# Side-chain swaps in a minibinder for fructose PTS transporter subunit IIA

The target is fructose PTS transporter subunit IIA from Coprobacillaceae.

Target sequence: MYLADKECVVFDIPDTTKDNVIKTLISKLDKVGCISNVEEFYKNVLDREEICATAIGNEMGLPHGKTSNVLRPSICFGRLLNPVIWNEKTGEKVKYVILIAVPEKSSSDIHMKIISSLARKLMHTEYRNILLSGTQEEVFDFLNATVEI

Starting minibinder: NRMERMIREETLLLLEEVRRLGGEDPNRKRLFNWVVNFFMEDFDISEELREWLEEKLREVEEEFQ

In silico complex, binder last:
């Protein structure tokens, strides 16, 4: 069982809006059995994005949701065909998105370590380059190595 | 409690990383902020821990512009 299934490493996403990018990534999580109610999880993710848009620089977006509709901790990566506005207030665009899905019952160490380990890796240019230009296998390996630390 | 101890530890590890790498890349500060906000949003934390986390956000903002 992987944090990011291979179907959850998606390239050349043609969507042109944040909402549709998130829908596409959620559909991949649903296909591999991570999500029990797509519409409720989608609303949870969008509500969080509306409070604080998750563009964090270097064209990276980090949306997440935490609901009982998430059946296991999981990640879905999307590399977009064209940059998409992620922060409507600033106009900031992203081209790479990591959607993080977290179960409602979050007392486990794994939940905290996924988030903090991913962030520490993303602070390094060499690791971001894997996401920017790496192959599907390289991205898959990068994402699934996140919890080892 | 164990959850709050872990949040403090992970926050300090992340802060140490930002300081070690340098805050010239605004992405590093923004990643720190993203993690701390995740902790405050996704966990039922004490007011004391929330204040401590907010202080860490202010430290990073002041230290790294």
């Amino acid at each position: 069982m992987y944090l990011a299934d291979k179907e959850c490493v998606v390239f050349d996403i043609p969507d042109t809006t944040k909402d549709n990018v998130i829908k596409t990534l959620i559909s991949k999580l649903d296909k591999v059995g991570c999500i029990s109610n797509v519409e409720e999880f989608y609303k949870n993710v969008l509500d969080r994005e509306e409070i604080c848009a998750t563009a964090i620089g270097n064209e990276m977006g980090l949306p997440h949701g935490k609901t009982s509709n998430v059946l296991r901790p999981s990640i879905c990566f999307g590399r977009l065909l064209n940059p998409v506005i992620w922060n409507e207030k600033t106009g900031e665009k992203v081209k790479y998105v990591i959607l993080i899905a977290v179960p409602e019952k979050s007392s486990s160490d794994i939940h905290m370590k996924i988030i903090s380990s991913l962030a520490r890796k993303l602070m390094h240019t060499e690791y971001r380059n894997i996401l920017l230009s790496g192959t599907q296998e390289e991205v898959f390996d990068f994402l699934n190595a996140t919890v080892e630390i | 409690n164990r959850m709050e101890r872990m949040i403090r530890e992970e926050t300090l590890l992340l802060l140490e990383e930002v300081r070690r790498l340098g805050g010239e890349d605004p992405n590093r500060k923004r990643l720190f902020n993203w993690v701390v906000n995740f902790f405050m949003e996704d966990f039922d934390i004490s007011e004391e821990l929330r204040e401590w986390l907010e202080e860490k956000l202010r430290e990073v903002e002041e230290e790294f512009q």

All structures and binding outcomes here are computed predictions, not measurements.

## 1. E10Y

What happens when E10, on the binder's first helix, becomes tyrosine?

Prediction: Computed binding is about the same as for the parent, meaning the best design so far, here the starting one. E10 forms salt bridges with target K113 and R120 and a hydrogen bond with S116. Tyrosine gives these up and lies against target M112 and S116, which may compensate. Only improvements are carried forward, so E10 stays.

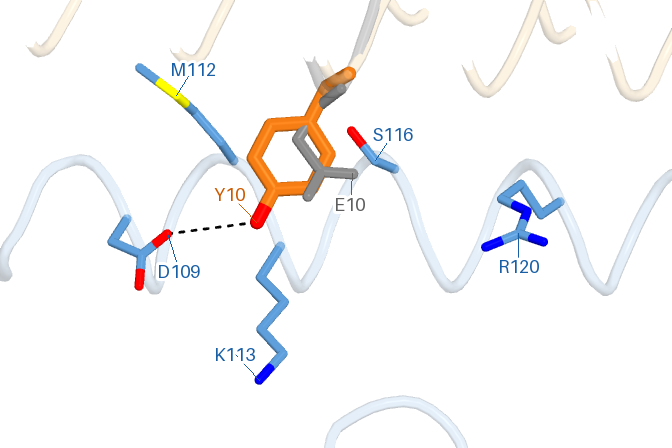
E10Y near target D109, M112, K113, S116 and R120, with the old side chain gray, the new one orange and the target's residues blue. Here and below, any dashes link polar atoms that lie close in one sampled model; some don't hold up in repeat predictions, and the text doesn't count them.

## 2. M6A, F38E and D42Y

How does the binder fare with M6A on its first helix and F38E and D42Y on its second?

Prediction: Expected binding holds level, and the parent stays. A6 keeps target M112 but loses D109. E38 trades the ring's contacts with target H64, H111 and I115 for a salt bridge to R48 and a hydrogen bond to H64. Y42 does roughly the reverse, replacing polar bonds to target R48, H64 and K66 with packing, so the changes may offset each other.

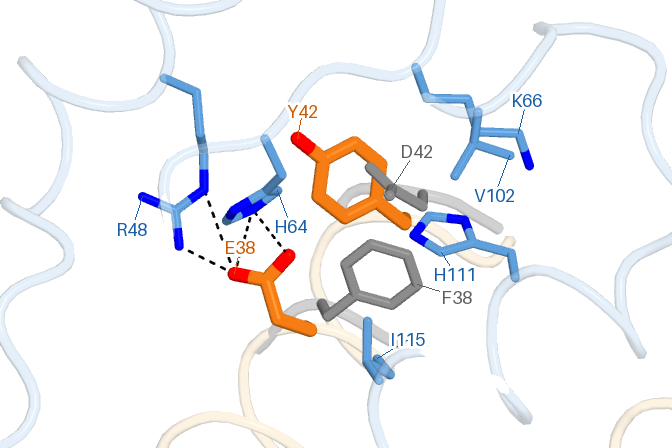
D42Y and F38E with target R48, H64, K66, H111 and I115.

## 3. M6R

Does a positive charge at binder position 6 make a difference?

Prediction: The computed effect is neutral, so M6 remains. Arginine still touches target M112 and turns the contact with D109 into a salt bridge. It also sits near target K113, whose like charge may cancel the gain.

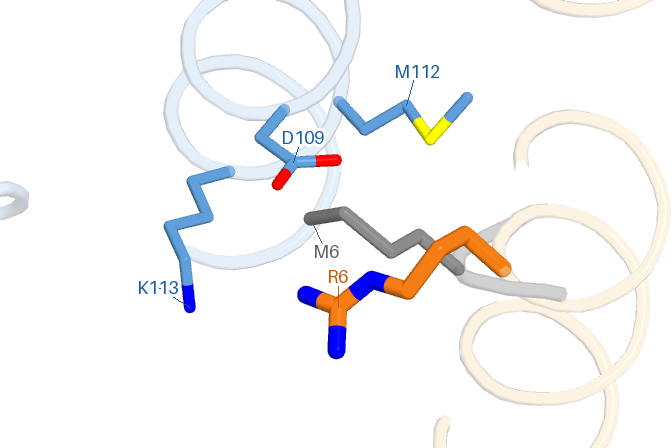
M6R beside target D109, M112 and K113.

## 4. R20S, N27W and L31Y

What follows when R20S on the first helix joins two aromatic swaps on the second, N27W and L31Y?

Prediction: This mutant is expected to bind much like the parent and is set aside. Position 20 has little contact to lose. W27 rests against target G57 and N58 but lacks asparagine's hydrogen bond to R128. Y31 keeps target I56, L122 and M123, loses A119 and hydrogen-bonds to the G57 backbone. This target loop appears to accommodate large rings.

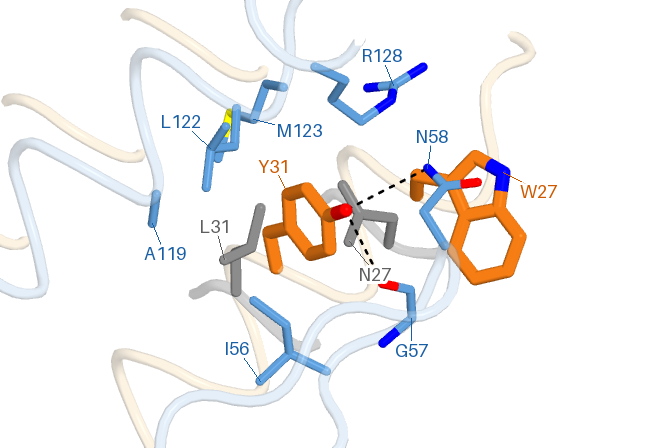
L31Y and N27W with target I56, G57, N58, L122, M123 and R128.

## 5. R2H, M3I and W34L

What comes of R2H and M3I near the binder's N-terminus, together with W34L on the second helix?

Prediction: Modelled binding hardly moves, and the parent stands. H2 holds target D109 by a hydrogen bond instead of a salt bridge, and I3 still meets M112. W34 spans target L62, I100, I115 and A119 and bonds to the L62 backbone, while leucine reaches only T54 and L62. The contacts do not explain why this loss is tolerated.

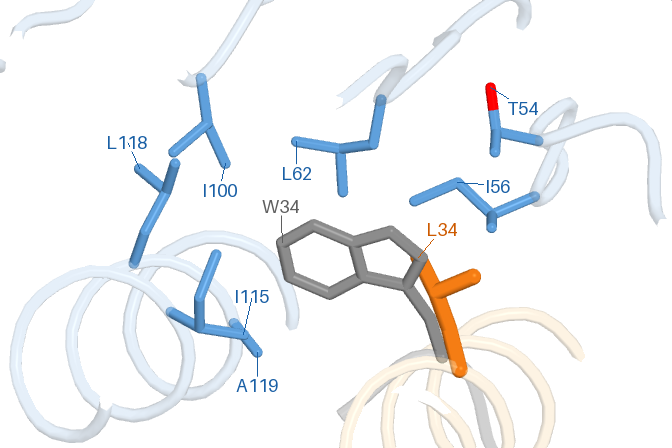
W34L among target T54, L62, I100, I115 and A119.

## 6. R2P and L21K

How do proline at position 2 and lysine at 21, at opposite ends of the first helix, affect the design?

Prediction: The mutant is a comparable predicted binder and is not kept. P2 loses the salt bridge to target D109, and K21 leaves the M123 and H124 surface that leucine covers. These peripheral contacts seem dispensable.

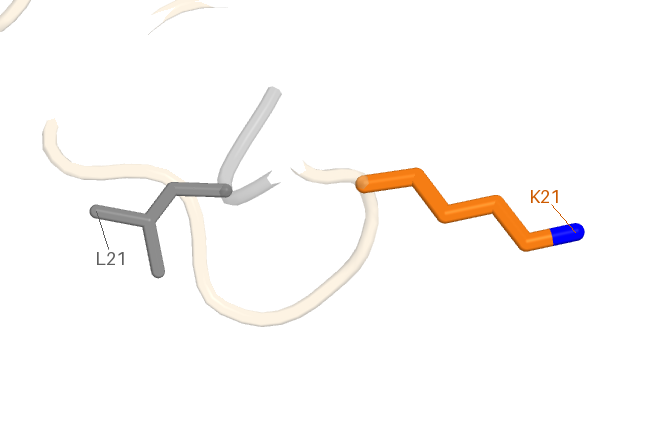
L21K, with the old binder laid onto the new pose.

## 7. R28E

What does reversing the charge at position 28, early in the second helix, do?

Prediction: Predicted binding is stronger, and this mutant becomes the parent. R28 lies against target M123 and hydrogen-bonds to its backbone, whereas E28 only grazes it, so the local contacts do not explain the gain. Removing a positive charge from a face that meets target R120 and R128 may help. Contacts also shift elsewhere: binder L13 reaches target R120, for example, while binder L31 loses target A119.

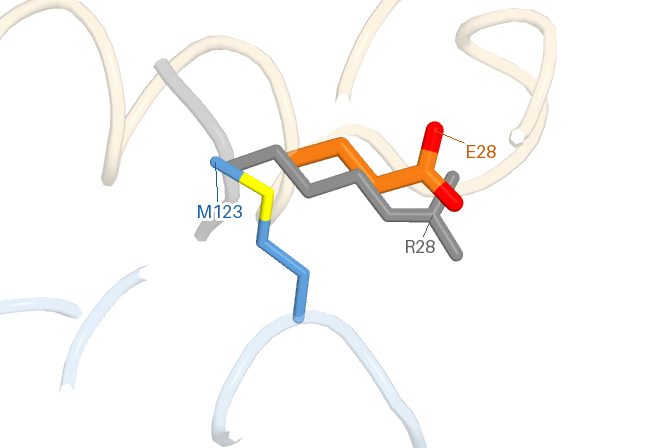
R28E next to target M123.

## 8. E17A, E28S and F38Y

How does the new parent respond to trimming two glutamates, E17A and E28S, and adding a hydroxyl with F38Y?

Prediction: The predicted effect is negative, and the swaps are dropped. A17 loses the hydrogen bond to target H124 and most of its contact with M123. S28 touches target M123, and Y38 leaves target H64 while gaining hydrogen bonds to H111. The lost H124 bond or the reduced negative charge could be responsible, but no swap is tested alone.

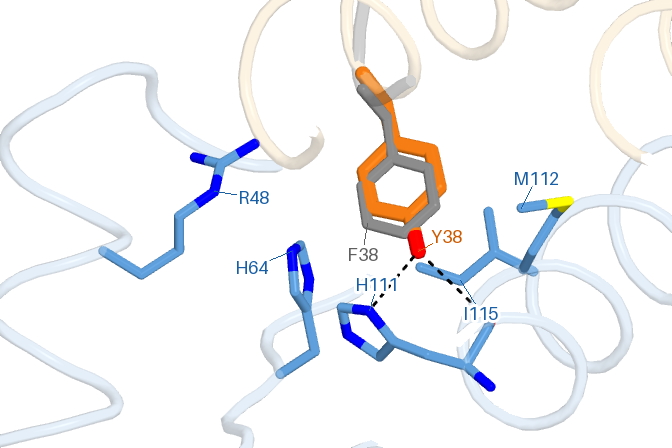
F38Y with target R48, H64, H111, M112 and I115.

## 9. E10L

What if binder E10 becomes leucine?

Prediction: The mutant is expected to be a weaker binder, so E10 is retained. Leucine sits against target M112 and S116, without glutamate's hydrogen bond to S116 or salt bridge to R120. Tyrosine loses these bonds too, at no apparent cost in the starting design. Its larger ring may compensate where leucine cannot, or the different parent may matter.

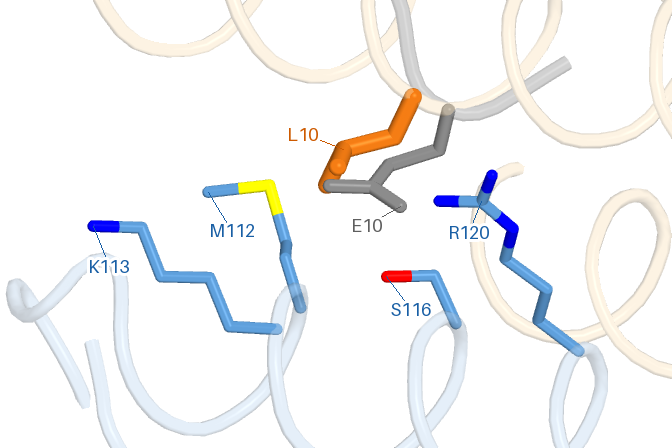
E10L facing target M112, K113, S116 and R120.

## 10. F38D

How does a short acid compare with the aromatic ring at binder position 38?

Prediction: The two are about even in computed binding, and the parent is unchanged. Aspartate exchanges packing against target H64, H111 and I115 for a salt bridge to R48 and a hydrogen bond to H64. With charged and nonpolar neighbours, this site seems to accept either chemistry.

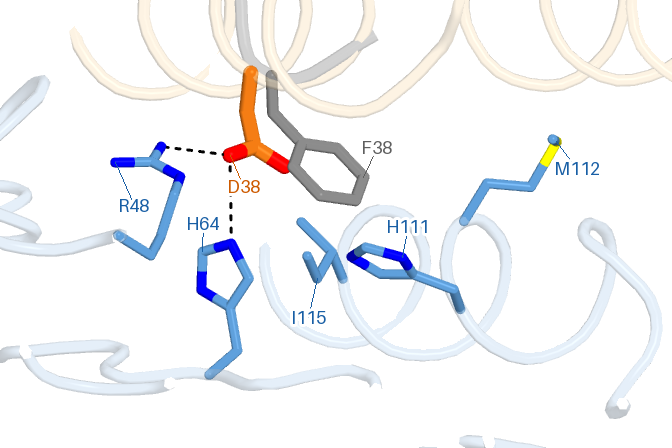
F38D near target R48, H64, H111 and I115.

## 11. F43N

Does it matter if F43, in the loop after the binder's second helix, becomes asparagine?

Prediction: Expected binding is essentially unchanged, and F43 stays. Asparagine loses target S108 but still touches M112, suggesting that a ring is not required here.

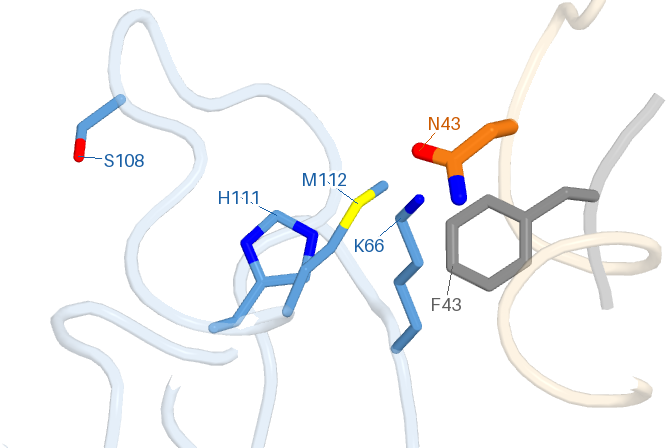
F43N with target K66, S108, H111 and M112.

## 12. L21F and F43D

What results from aspartate at that loop position combined with phenylalanine at 21?

Prediction: This is a poorer predicted binder, and it is discarded. F21 covers target M123 and H124 as leucine does, but binder E17 loses its hold on both. D43, unlike asparagine, makes no lasting target contact. Either the disturbed E17 or the lost contact with target M112 could account for the decline.

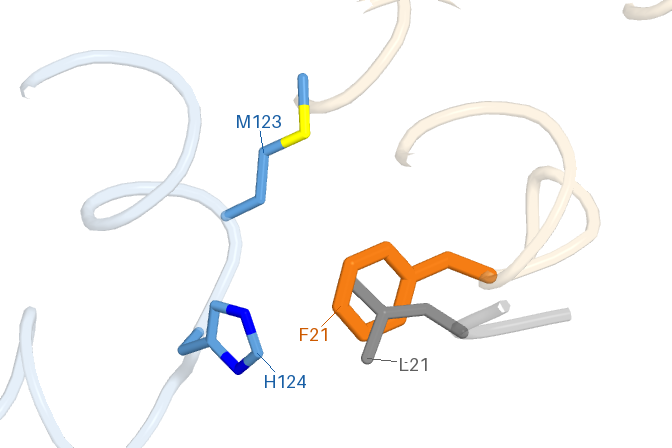
L21F against target M123 and H124.

## 13. D25N and V35A

What is the effect of neutralizing D25, in the loop between the first two helices, while shortening V35 to alanine?

Prediction: Modelled binding is similar, so neither swap is adopted. N25 gives up the salt bridge to target R128. Valine touches target I115 and S116, while alanine only skims I115 and A119. New contacts, including a salt bridge from binder E10 to target K113, may make up the difference.

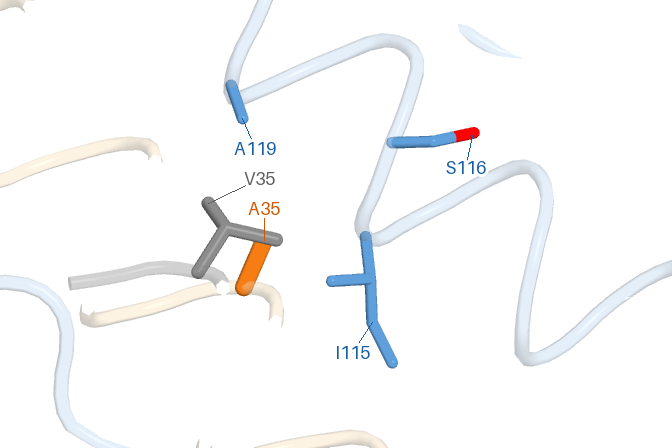
V35A near target I115, S116 and A119.

## 14. L31T

How does the interface respond to a smaller, polar threonine at binder position 31?

Prediction: There is little predicted effect, and L31 remains. Threonine keeps target M123 and replaces packing against I56 and L122 with an A119 contact and a hydrogen bond to the I56 backbone. That bond may repay the lost nonpolar contact.

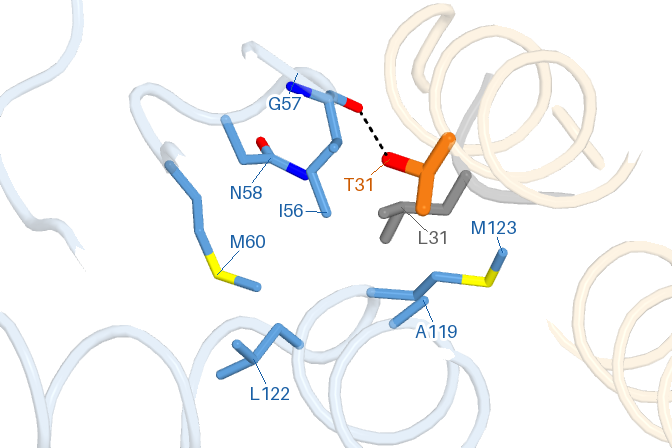
L31T among target I56, A119, L122 and M123.

## 15. L14V and V18L

What happens when a leucine and a valine one turn apart on the first helix trade places?

Prediction: The predicted effect is positive, and both swaps enter the parent. V14 keeps target R120 and adds S116, while L18 has less contact with target M123 than valine does. Binder L31 regains target A119, and binder W34 bonds to the target L62 backbone, although E10 loses its bridge to target R120. The pair may let the helices settle better, but neither swap can be credited alone.

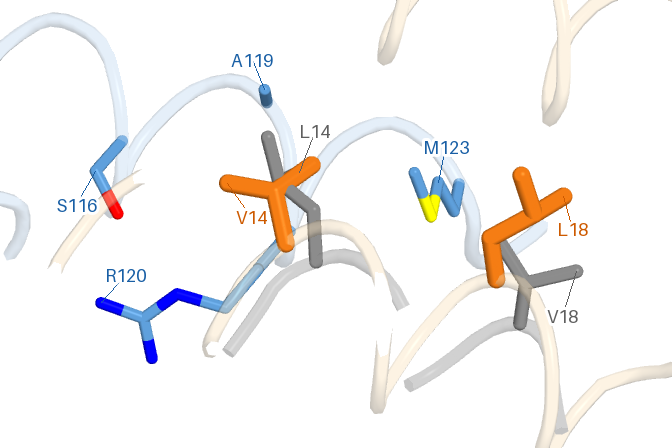
L14V and V18L with target S116, A119, R120 and M123.

## 16. N27V, V35A and F38L

How do three aliphatic swaps along the second helix, N27V, V35A and F38L, play out?

Prediction: The mutant is expected to be a stronger binder and replaces the parent. V27 gives up hydrogen bonds to target N58 and the L122 backbone and lies along I56, G57 and N58. A35 only brushes target I115, and L38 keeps the ring's contacts with target H64 and I115. Binder V14, L18 and L31 gain target A119, M123 and M60, respectively. Smaller side chains at 35 and 38 may allow a closer fit, though the three contributions cannot be separated.

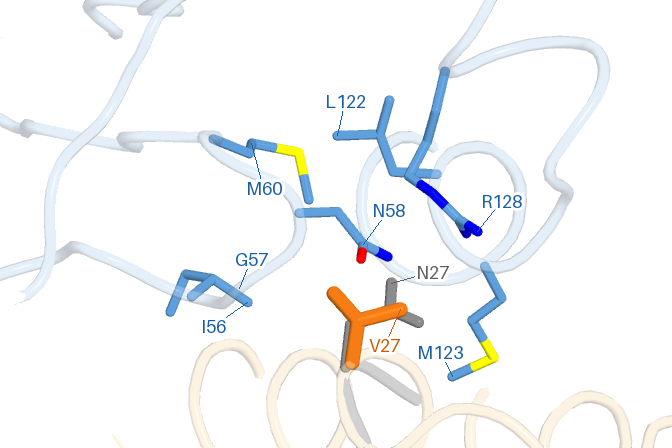
N27V beside target I56, G57, N58, M60 and L122.

## The best design and what the target favors

Mutant 16 ranks highest and is a far better predicted binder than the start, with a confidently modelled interface. It carries L14V, V18L, N27V, R28E, V35A and F38L.

Final sequence: NRMERMIREETLLVLEELRRLGGEDPVEKRLFNWAVNLFMEDFDISEELREWLEEKLREVEEEFQ

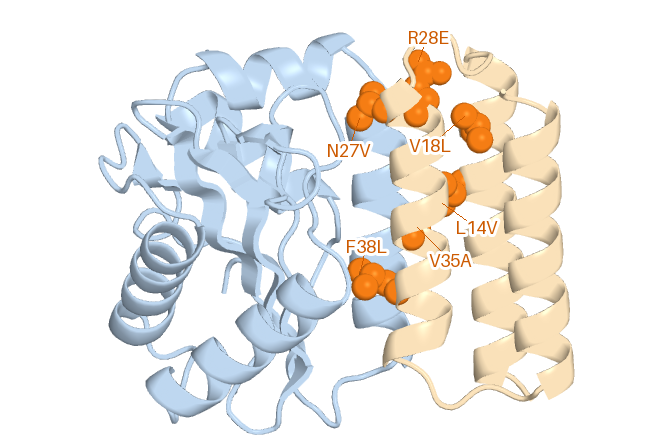
The final complex, with the target pale blue, the binder pale orange and side chains that differ from the start as orange spheres.

The predictions favor two helices with a nonpolar face of mostly modest side chains. Binder L31 and W34 fill the centre, between them touching target I56, M60, L62, I100, I115, L118, A119, L122 and M123, although both positions tolerate substitution. Binder M3, M6, I7, F39 and F43 surround target M112. V14 with L18, and V27 with A35 and L38, are favored as groups, while added aromatic bulk brings no predicted gain in these mutants.

Around that face, the best model places binder acids at 10, 25, 41 and 42 opposite target K113, R128 and R48. It also pairs binder E17 with target H124 and binder R30 with target E92. Glutamate over arginine at binder 28 is the only gain traced to a single swap, and a new salt bridge at 6 or 38 is not enough by itself.

The predictions disfavor leucine at binder position 10, the combination of E17A, E28S and F38Y, and L21F paired with F43D. Both combinations lose the hydrogen bond from binder E17 to target H124, so keeping it is a reasonable precaution, though its own contribution is untested.